# A minibinder against a Pseudonocardia CBS domain protein

The starting design was a 65-residue helical minibinder that lay with its first and third helices against a cyclic nucleotide-binding/CBS domain-containing protein from Pseudonocardia.

Target sequence: MSATTTGPPRGPVPVRSVLRSPVGEVEWDRSLRDAARDLAADEIGVLLVVRRHSALGIVSERDLVAAVAAGLDPDDTIVEDAMTTEIVSVDVSAAVTTAAGVMLEAGIRHLLATRDGSPAGIVSIRDVLAAVLEEHGPGNDGNGDSPVPRGTGAA

Starting binder: SEEEYEELMKLADKAFEKFPEEAEEIYREYGYNPDEWSEEEKEEFKKEYKVPVMLELLKRLVKNL

In silico complex, binder last:
């Protein structure tokens, strides 16, 4: 394939090209109802839980659903008690293929993107996988989805 | 590049671990016919199509997200 195009360095597509910023934040001691209100306005569906600007965890729409299913009162439960404490992150310079692998391995739909260890944004599995497909996928050439090889070694 | 290919192979391993039945279905659509092949042919077919099958799996996952 000789479709190489000259321009900026053609390294792997980095996470920074698909991240969404700024990352929404909520203080650790706010109620789940406050977090739900913020999430309702948030396209991404996740907030970084902070205390004095230090990241403690991530609270998601799924965490809210789980809390309600567990019988927790959103007015009486603080986000720290319902959040996911393991923050999974990648550097903004990481390749989207690396981010995809991290997300699949951890079973998560959102990653925190960091620059020098500081929050820079959020990437979603949808955006990350779409970027992997755009970079490497055959489906954009219109030649169908699943060509069967001819002359396989079975002959 | 070789590093890029190795990363795609690692991604395929992770994707197939999480979605094994979906990956097998796609292999079958690619003409995987184990009853007609030697063990060597089966292995070469899987190596040849590991990345393409993974990319098709990702395509289907994106459509459902």
């Amino acid at each position: 394939m000789s479709a190489t195009t000259t321009g900026p360095p053609r390294g792997p597509v980095p996470v920074r090209s698909v991240l969404r910023s700024p990352v929404g934040e909520v203080e650790w001691d706010r109620s789940l109802r406050d977090a739900a209100r913020d999430l309702a306005a948030d396209e991404i569906g996740v907030l970084l839980v902070v205390r004095r600007h230090s990241a403690l965890g991530i609270v998601s729409e799924r965490d809210l659903v789980a809390a309600v299913a567990a019988g927790l009162d959103p007015d009486d439960t603080i986000v720290e008690d319902a959040m996911t404490t393991e923050i999974v992150s990648v550097d903004v310079s990481a390749a989207v293929t690396t981010a995809a692998g991290v997300m699949l391995e951890a079973g998560i739909r959102h990653l925190l993107a960091t620059r020098d260890g500081s929050p820079a944004g959020i990437v979603s599995i949808r955006d990350v996988l779409a970027a992997v497909l755009e970079e490497h996928g055959p489906g954009n050439d219109g030649n169908g989805d699943s060509p069967v090889p001819r002359g396989t070694g079975a002959a | 590049s070789e590093e890029e290919y190795e990363e795609l192979m690692k991604l395929a391993d992770k994707a197939f671990e999480k979605f094994p039945e979906e990956a097998e279905e796609i292999y079958r659509e690619y003409g995987y016919n184990p009853d007609e092949w030697s063990e060597e042919e089966k292995e070469e077919f899987k190596k040849e199509y590991k990345v393409p099958v993974m990319l098709e799996l990702l395509k289907r996952l994106v459509k459902n997200l």

Binder helix 1 ran along the target's A100, G101, L104 and E105 and reached its H136. Helix 3 and the binder's tail followed the target helix from I125 to H136. Every statement about binding here rests on computed structures and rankings, not on experiments.

## Helix 3, the tail and the edge of helix 1

The first variant was E41V/L55T. E41 had no stable contact with the target, while L55 packed against target L133 and H136. The pair ranked far worse than the start and could not be placed with confidence. A smaller, more polar threonine plausibly covered that patch poorly, though E41V may have contributed.

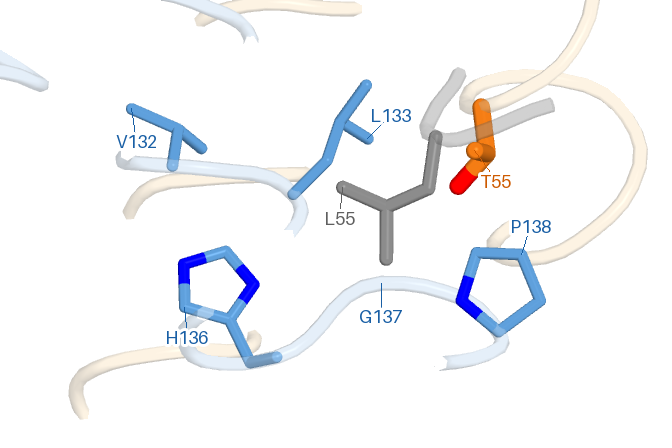
L55T near target L133 and H136, with the old side chain gray, the new one orange and target residues blue. Each close-up shows one of several predicted models, with close polar atoms joined by dashes; the discussion ignores those that don't recur across predictions.

K14H replaced a helix 1 lysine that lay against target G101 and formed a salt bridge with E105. Computed binding went down, and no reliable pose emerged. Histidine is shorter and mostly uncharged, so losing the ion pair may have mattered in this background.

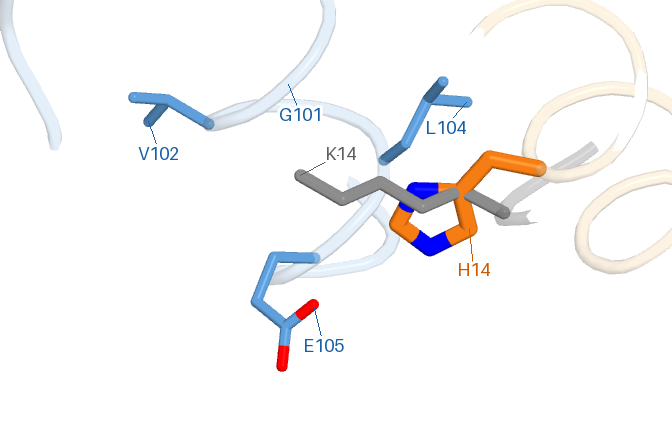
K14H beside target G101 and E105.

L65P changed the binder's terminal residue, which touched target I125 and hydrogen-bonded to R126 through the backbone. It was predicted to be severely damaging, leaving the placement uncertain. Proline has less reach than leucine and constrains the backbone, so both interactions could have suffered.

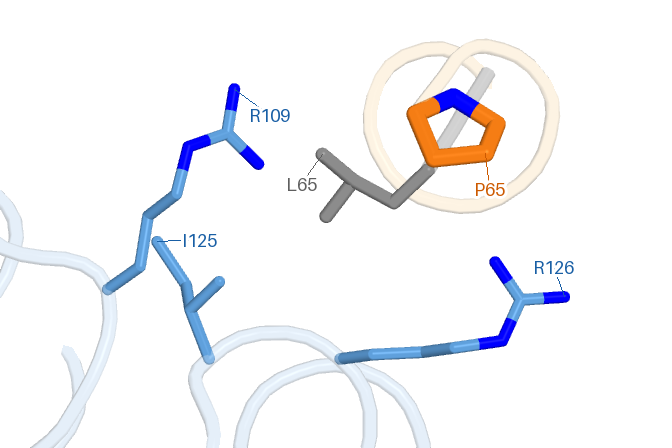
L65P beside target I125 and R126.

In A15V/L58D, the original alanine only grazed target L104, whereas the leucine rested on L129, V132 and L133. This variant underperformed badly in silico and had no dependable pose. A carboxylate on that nonpolar patch seemed the likelier cause, although the mutations were not separated.

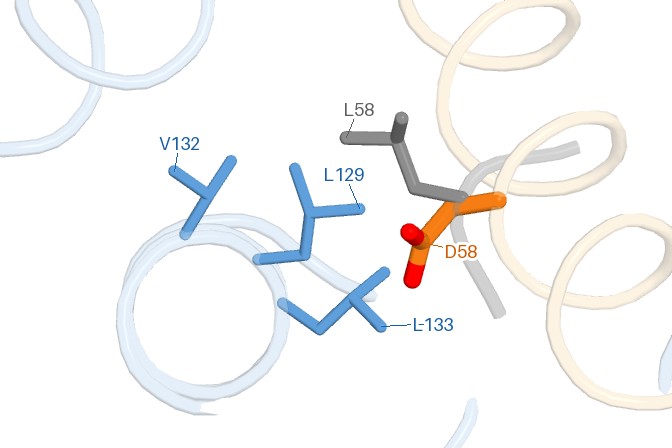
L58D facing target L129, V132 and L133.

L65Q put an amide in place of the leucine at target I125 and R126. It ranked far worse, with no trustworthy docked structure. Since glutamine leaves the backbone flexible, the two substitutions at this position together suggested a need for leucine's nonpolar bulk.

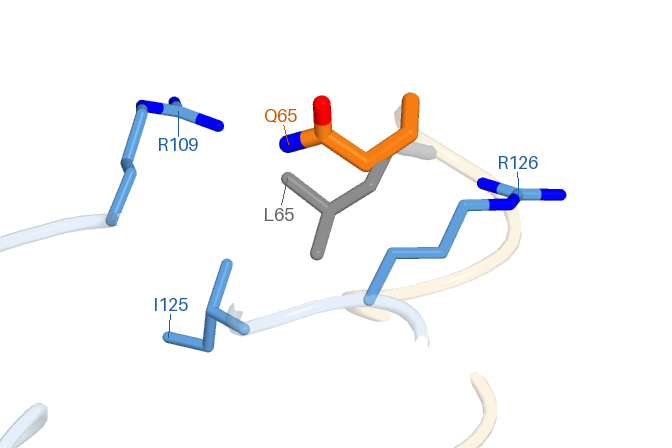
L65Q beside target I125 and R126.

## Around target T97, L129 and L133

E7Q/K59R altered two residues on the fringe, E7 just brushing target T97 and K59 just brushing L133. The variant outperformed the start in silico and became the running best. Q7 now hydrogen-bonded to T97, and R59 packed on L133. An amide can donate as well as accept hydrogen bonds, and arginine offers a broad surface to lay against leucine. Either mutation, or both, could have supplied the gain.

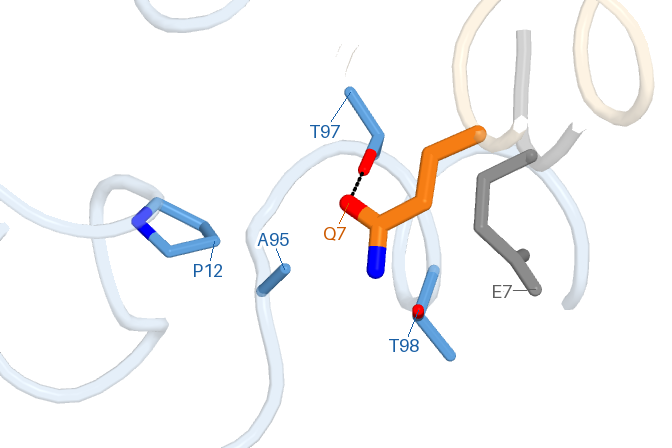
E7Q near target T97 and T98.

On that background, V62L lengthened a helix 3 residue that touched target L129 and made a backbone hydrogen bond to R126. Computed binding went up, and this mutation too was carried forward. L62 packed against R126, L129 and A130, although the hydrogen bond was no longer seen. Leucine probably filled space beyond valine's reach, and it also favors a helix more.

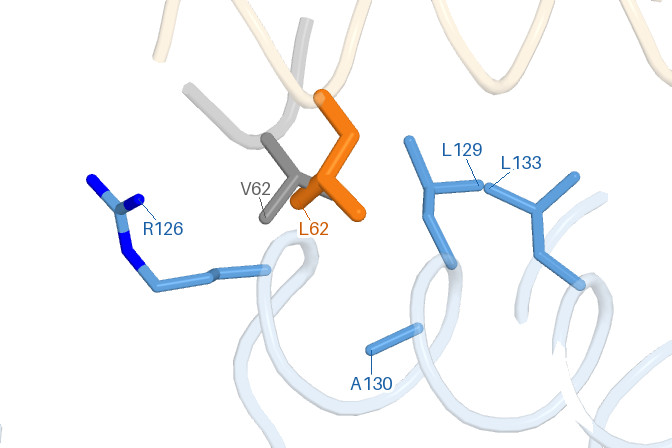
V62L among target R126, L129, A130 and L133.

K14N/A15Y changed both the lysine at target G101 and E105 and the alanine skimming L104. It ranked far below the running best. The binder shifted: Y15 packed on L104, but N14 hardly reached L104 or E105. Binder L58 picked up target V132, while binder E4 lost H136. The bulky ring may have displaced the helix, with the lost salt bridge possibly adding to the cost.

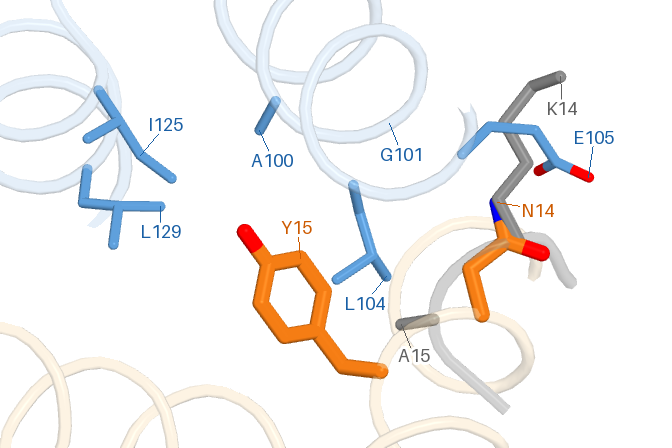
K14N/A15Y opposite target G101, L104 and E105.

L55I swapped the leucine on target L133 and H136 for its isomer. It underperformed in silico. I55 kept H136 but lost L133, suggesting that a side chain branched next to the backbone, like the earlier threonine, fitted poorly here. Binder Y30, F45 and E48 gained contacts with R150 in the target's tail, which evidently did not compensate.

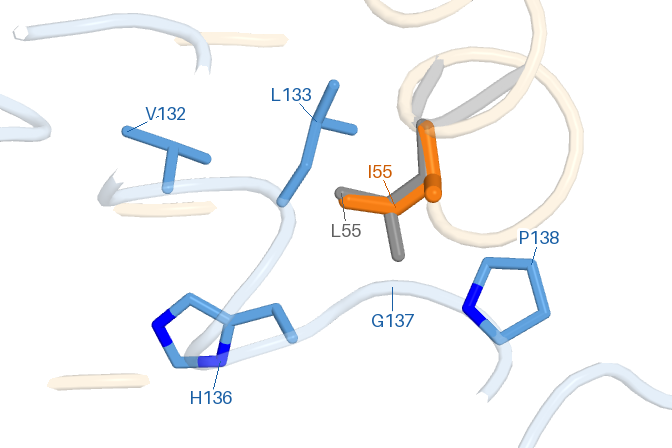
L55I beside target L133 and H136.

## Helix 1 from target H136 to E105

E4R/L11Y replaced a glutamate that touched target P12 and H136, close to the like charge of E135, and a leucine seated on T97 and A100. The combination was predicted to be highly damaging, and its pose was unresolved. Tyrosine may have been too large for a spot so near the target helix, but this variant alone could not assign the cause.

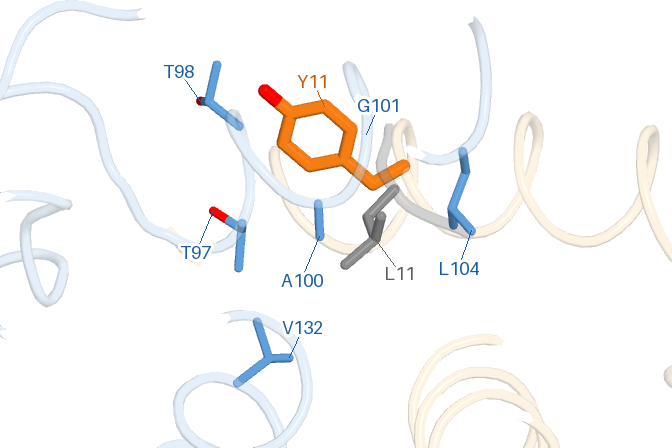
L11Y facing target T97, A100 and G101.

E4R/K14H combined the same charge reversal near target E135 with replacement of the lysine bridging to E105. It was predicted to be tolerated, ranking about level with the running best, and was not retained. R4 touched H136, and H14 packed on G101 and E105 without a salt bridge. Binder F45 and P52 also met target R150 and P147, respectively. The bridge therefore appeared dispensable here, and the contacts did not establish why K14H had fared worse alone in the starting design.

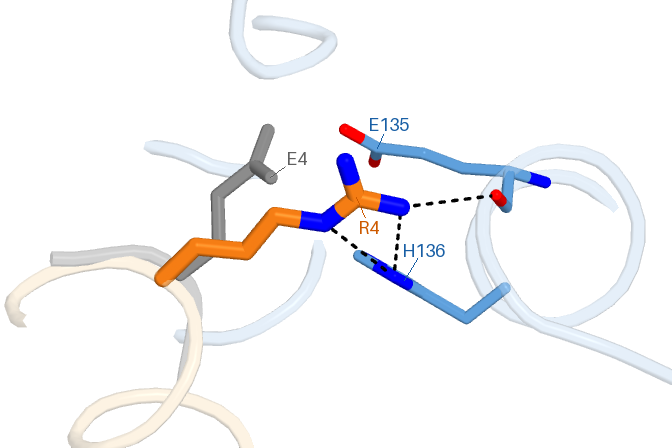
E4R beside target E135 and H136.

L11E/D13E changed the leucine on target T97 and A100 along with an aspartate that had no lasting target contact. Computed binding fell sharply, and the model could not settle on a placement. D13E was conservative, so the likelier problem was a charge at position 11, which would be costly to shield from water.

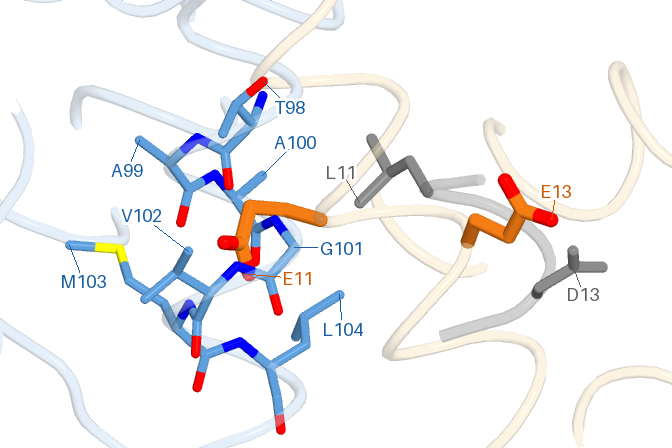
L11E/D13E opposite target A100, G101 and L104.

## The R126–A130 patch and the H136 end

L62A trimmed the leucine spanning target R126, L129 and A130. The variant ranked far worse. A62 reached only L129, and binder L65 stopped packing on R126. Consistent with the valine comparison, a long side chain here seemed to fill the patch and help seat the binder's tail.

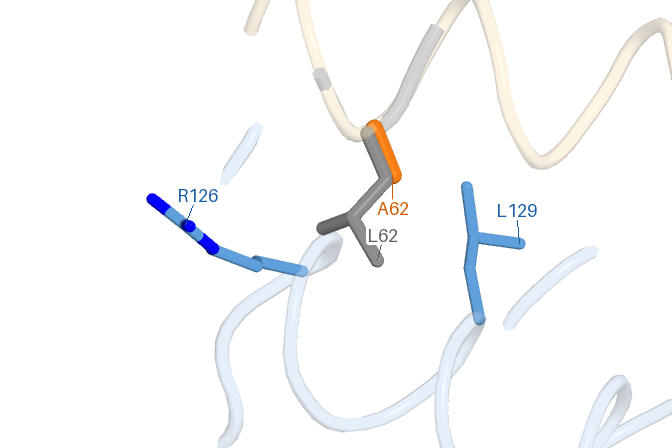
L62A beside target R126 and L129.

K18E/L62Q altered that same leucine and a lysine that packed on target L104 and E105 while hydrogen-bonding to the E105 backbone. It underperformed by a wide margin in silico. E18 kept the packing but lost the hydrogen bond, and Q62 kept L129 and A130 but lost R126. Repulsion from E105 and a polar amide on a nonpolar patch were both plausible costs.

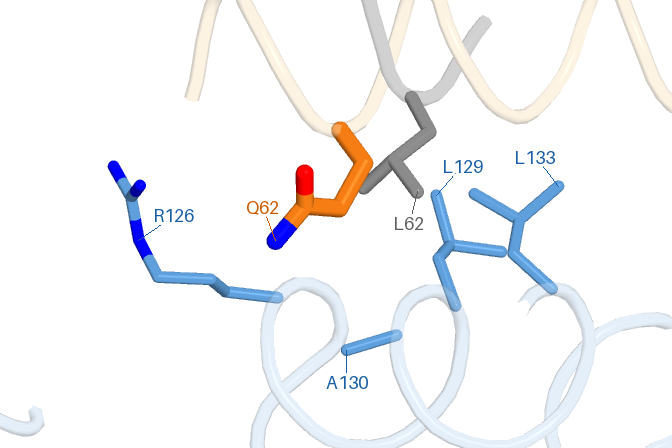
L62Q among target R126, L129 and A130.

E4R was then made alone, replacing the glutamate at target P12 and H136, near E135. Computed binding was essentially unchanged, and E4 stayed. R4 kept H136, lost P12 and formed no salt bridge with E135, so removing the like charge brought no evident net benefit. This pointed to L11Y as the main liability in E4R/L11Y.

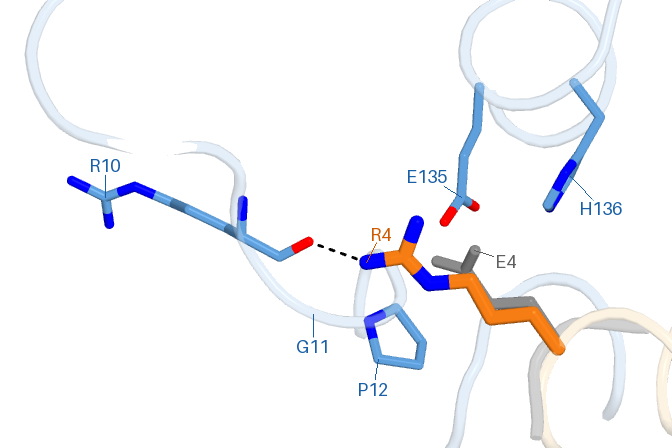
E4R near target P12, E135 and H136.

L8A/L58Q replaced the leucines resting on target H136 and L129, respectively. The pair was predicted to be strongly damaging and gave no credible pose. Both mutations removed nonpolar surface, and their shares could not be told apart.

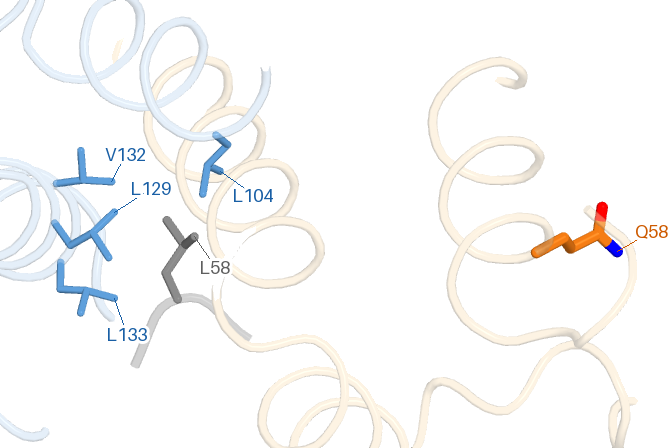
L58Q facing target L129, V132 and L133.

## What the target wants from a binder

The best design overall carried E7Q/K59R/V62L. It ranked far better than the start and had a confidently predicted interface.

Final binder: SEEEYEQLMKLADKAFEKFPEEAEEIYREYGYNPDEWSEEEKEEFKKEYKVPVMLELLRRLLKNL

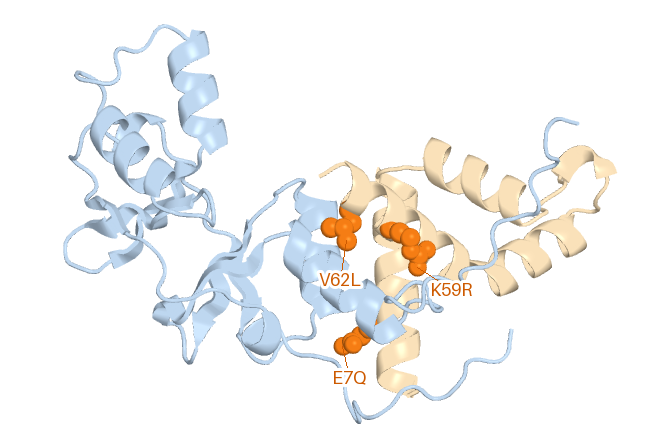
The final complex, with the target pale blue, the binder pale orange and the side chains at E7Q, K59R and V62L as orange spheres.

The predictions favored a row of binder leucines along the target helix from I125 to H136. Single mutations gave the clearest evidence: leucine outranked isoleucine at 55, valine and alanine at 62, and proline and glutamine at 65. Paired mutations also supported keeping L58 on target L129, L11 on T97 and A100 and, more tentatively, L8 on H136.

Around this core, the models favored Q7 hydrogen-bonding to target T97 together with R59 covering L133. Binder K14 and K18 suited the acidic target E105, although histidine at 14 was tolerated in one context. Position 4 accepted either charge.

The predictions argued against shortening the core leucines, making them polar or charged, or branching position 55 near the backbone. They also cautioned against a large aromatic ring at 11, and possibly at 15, where the binder lay close to the target helix.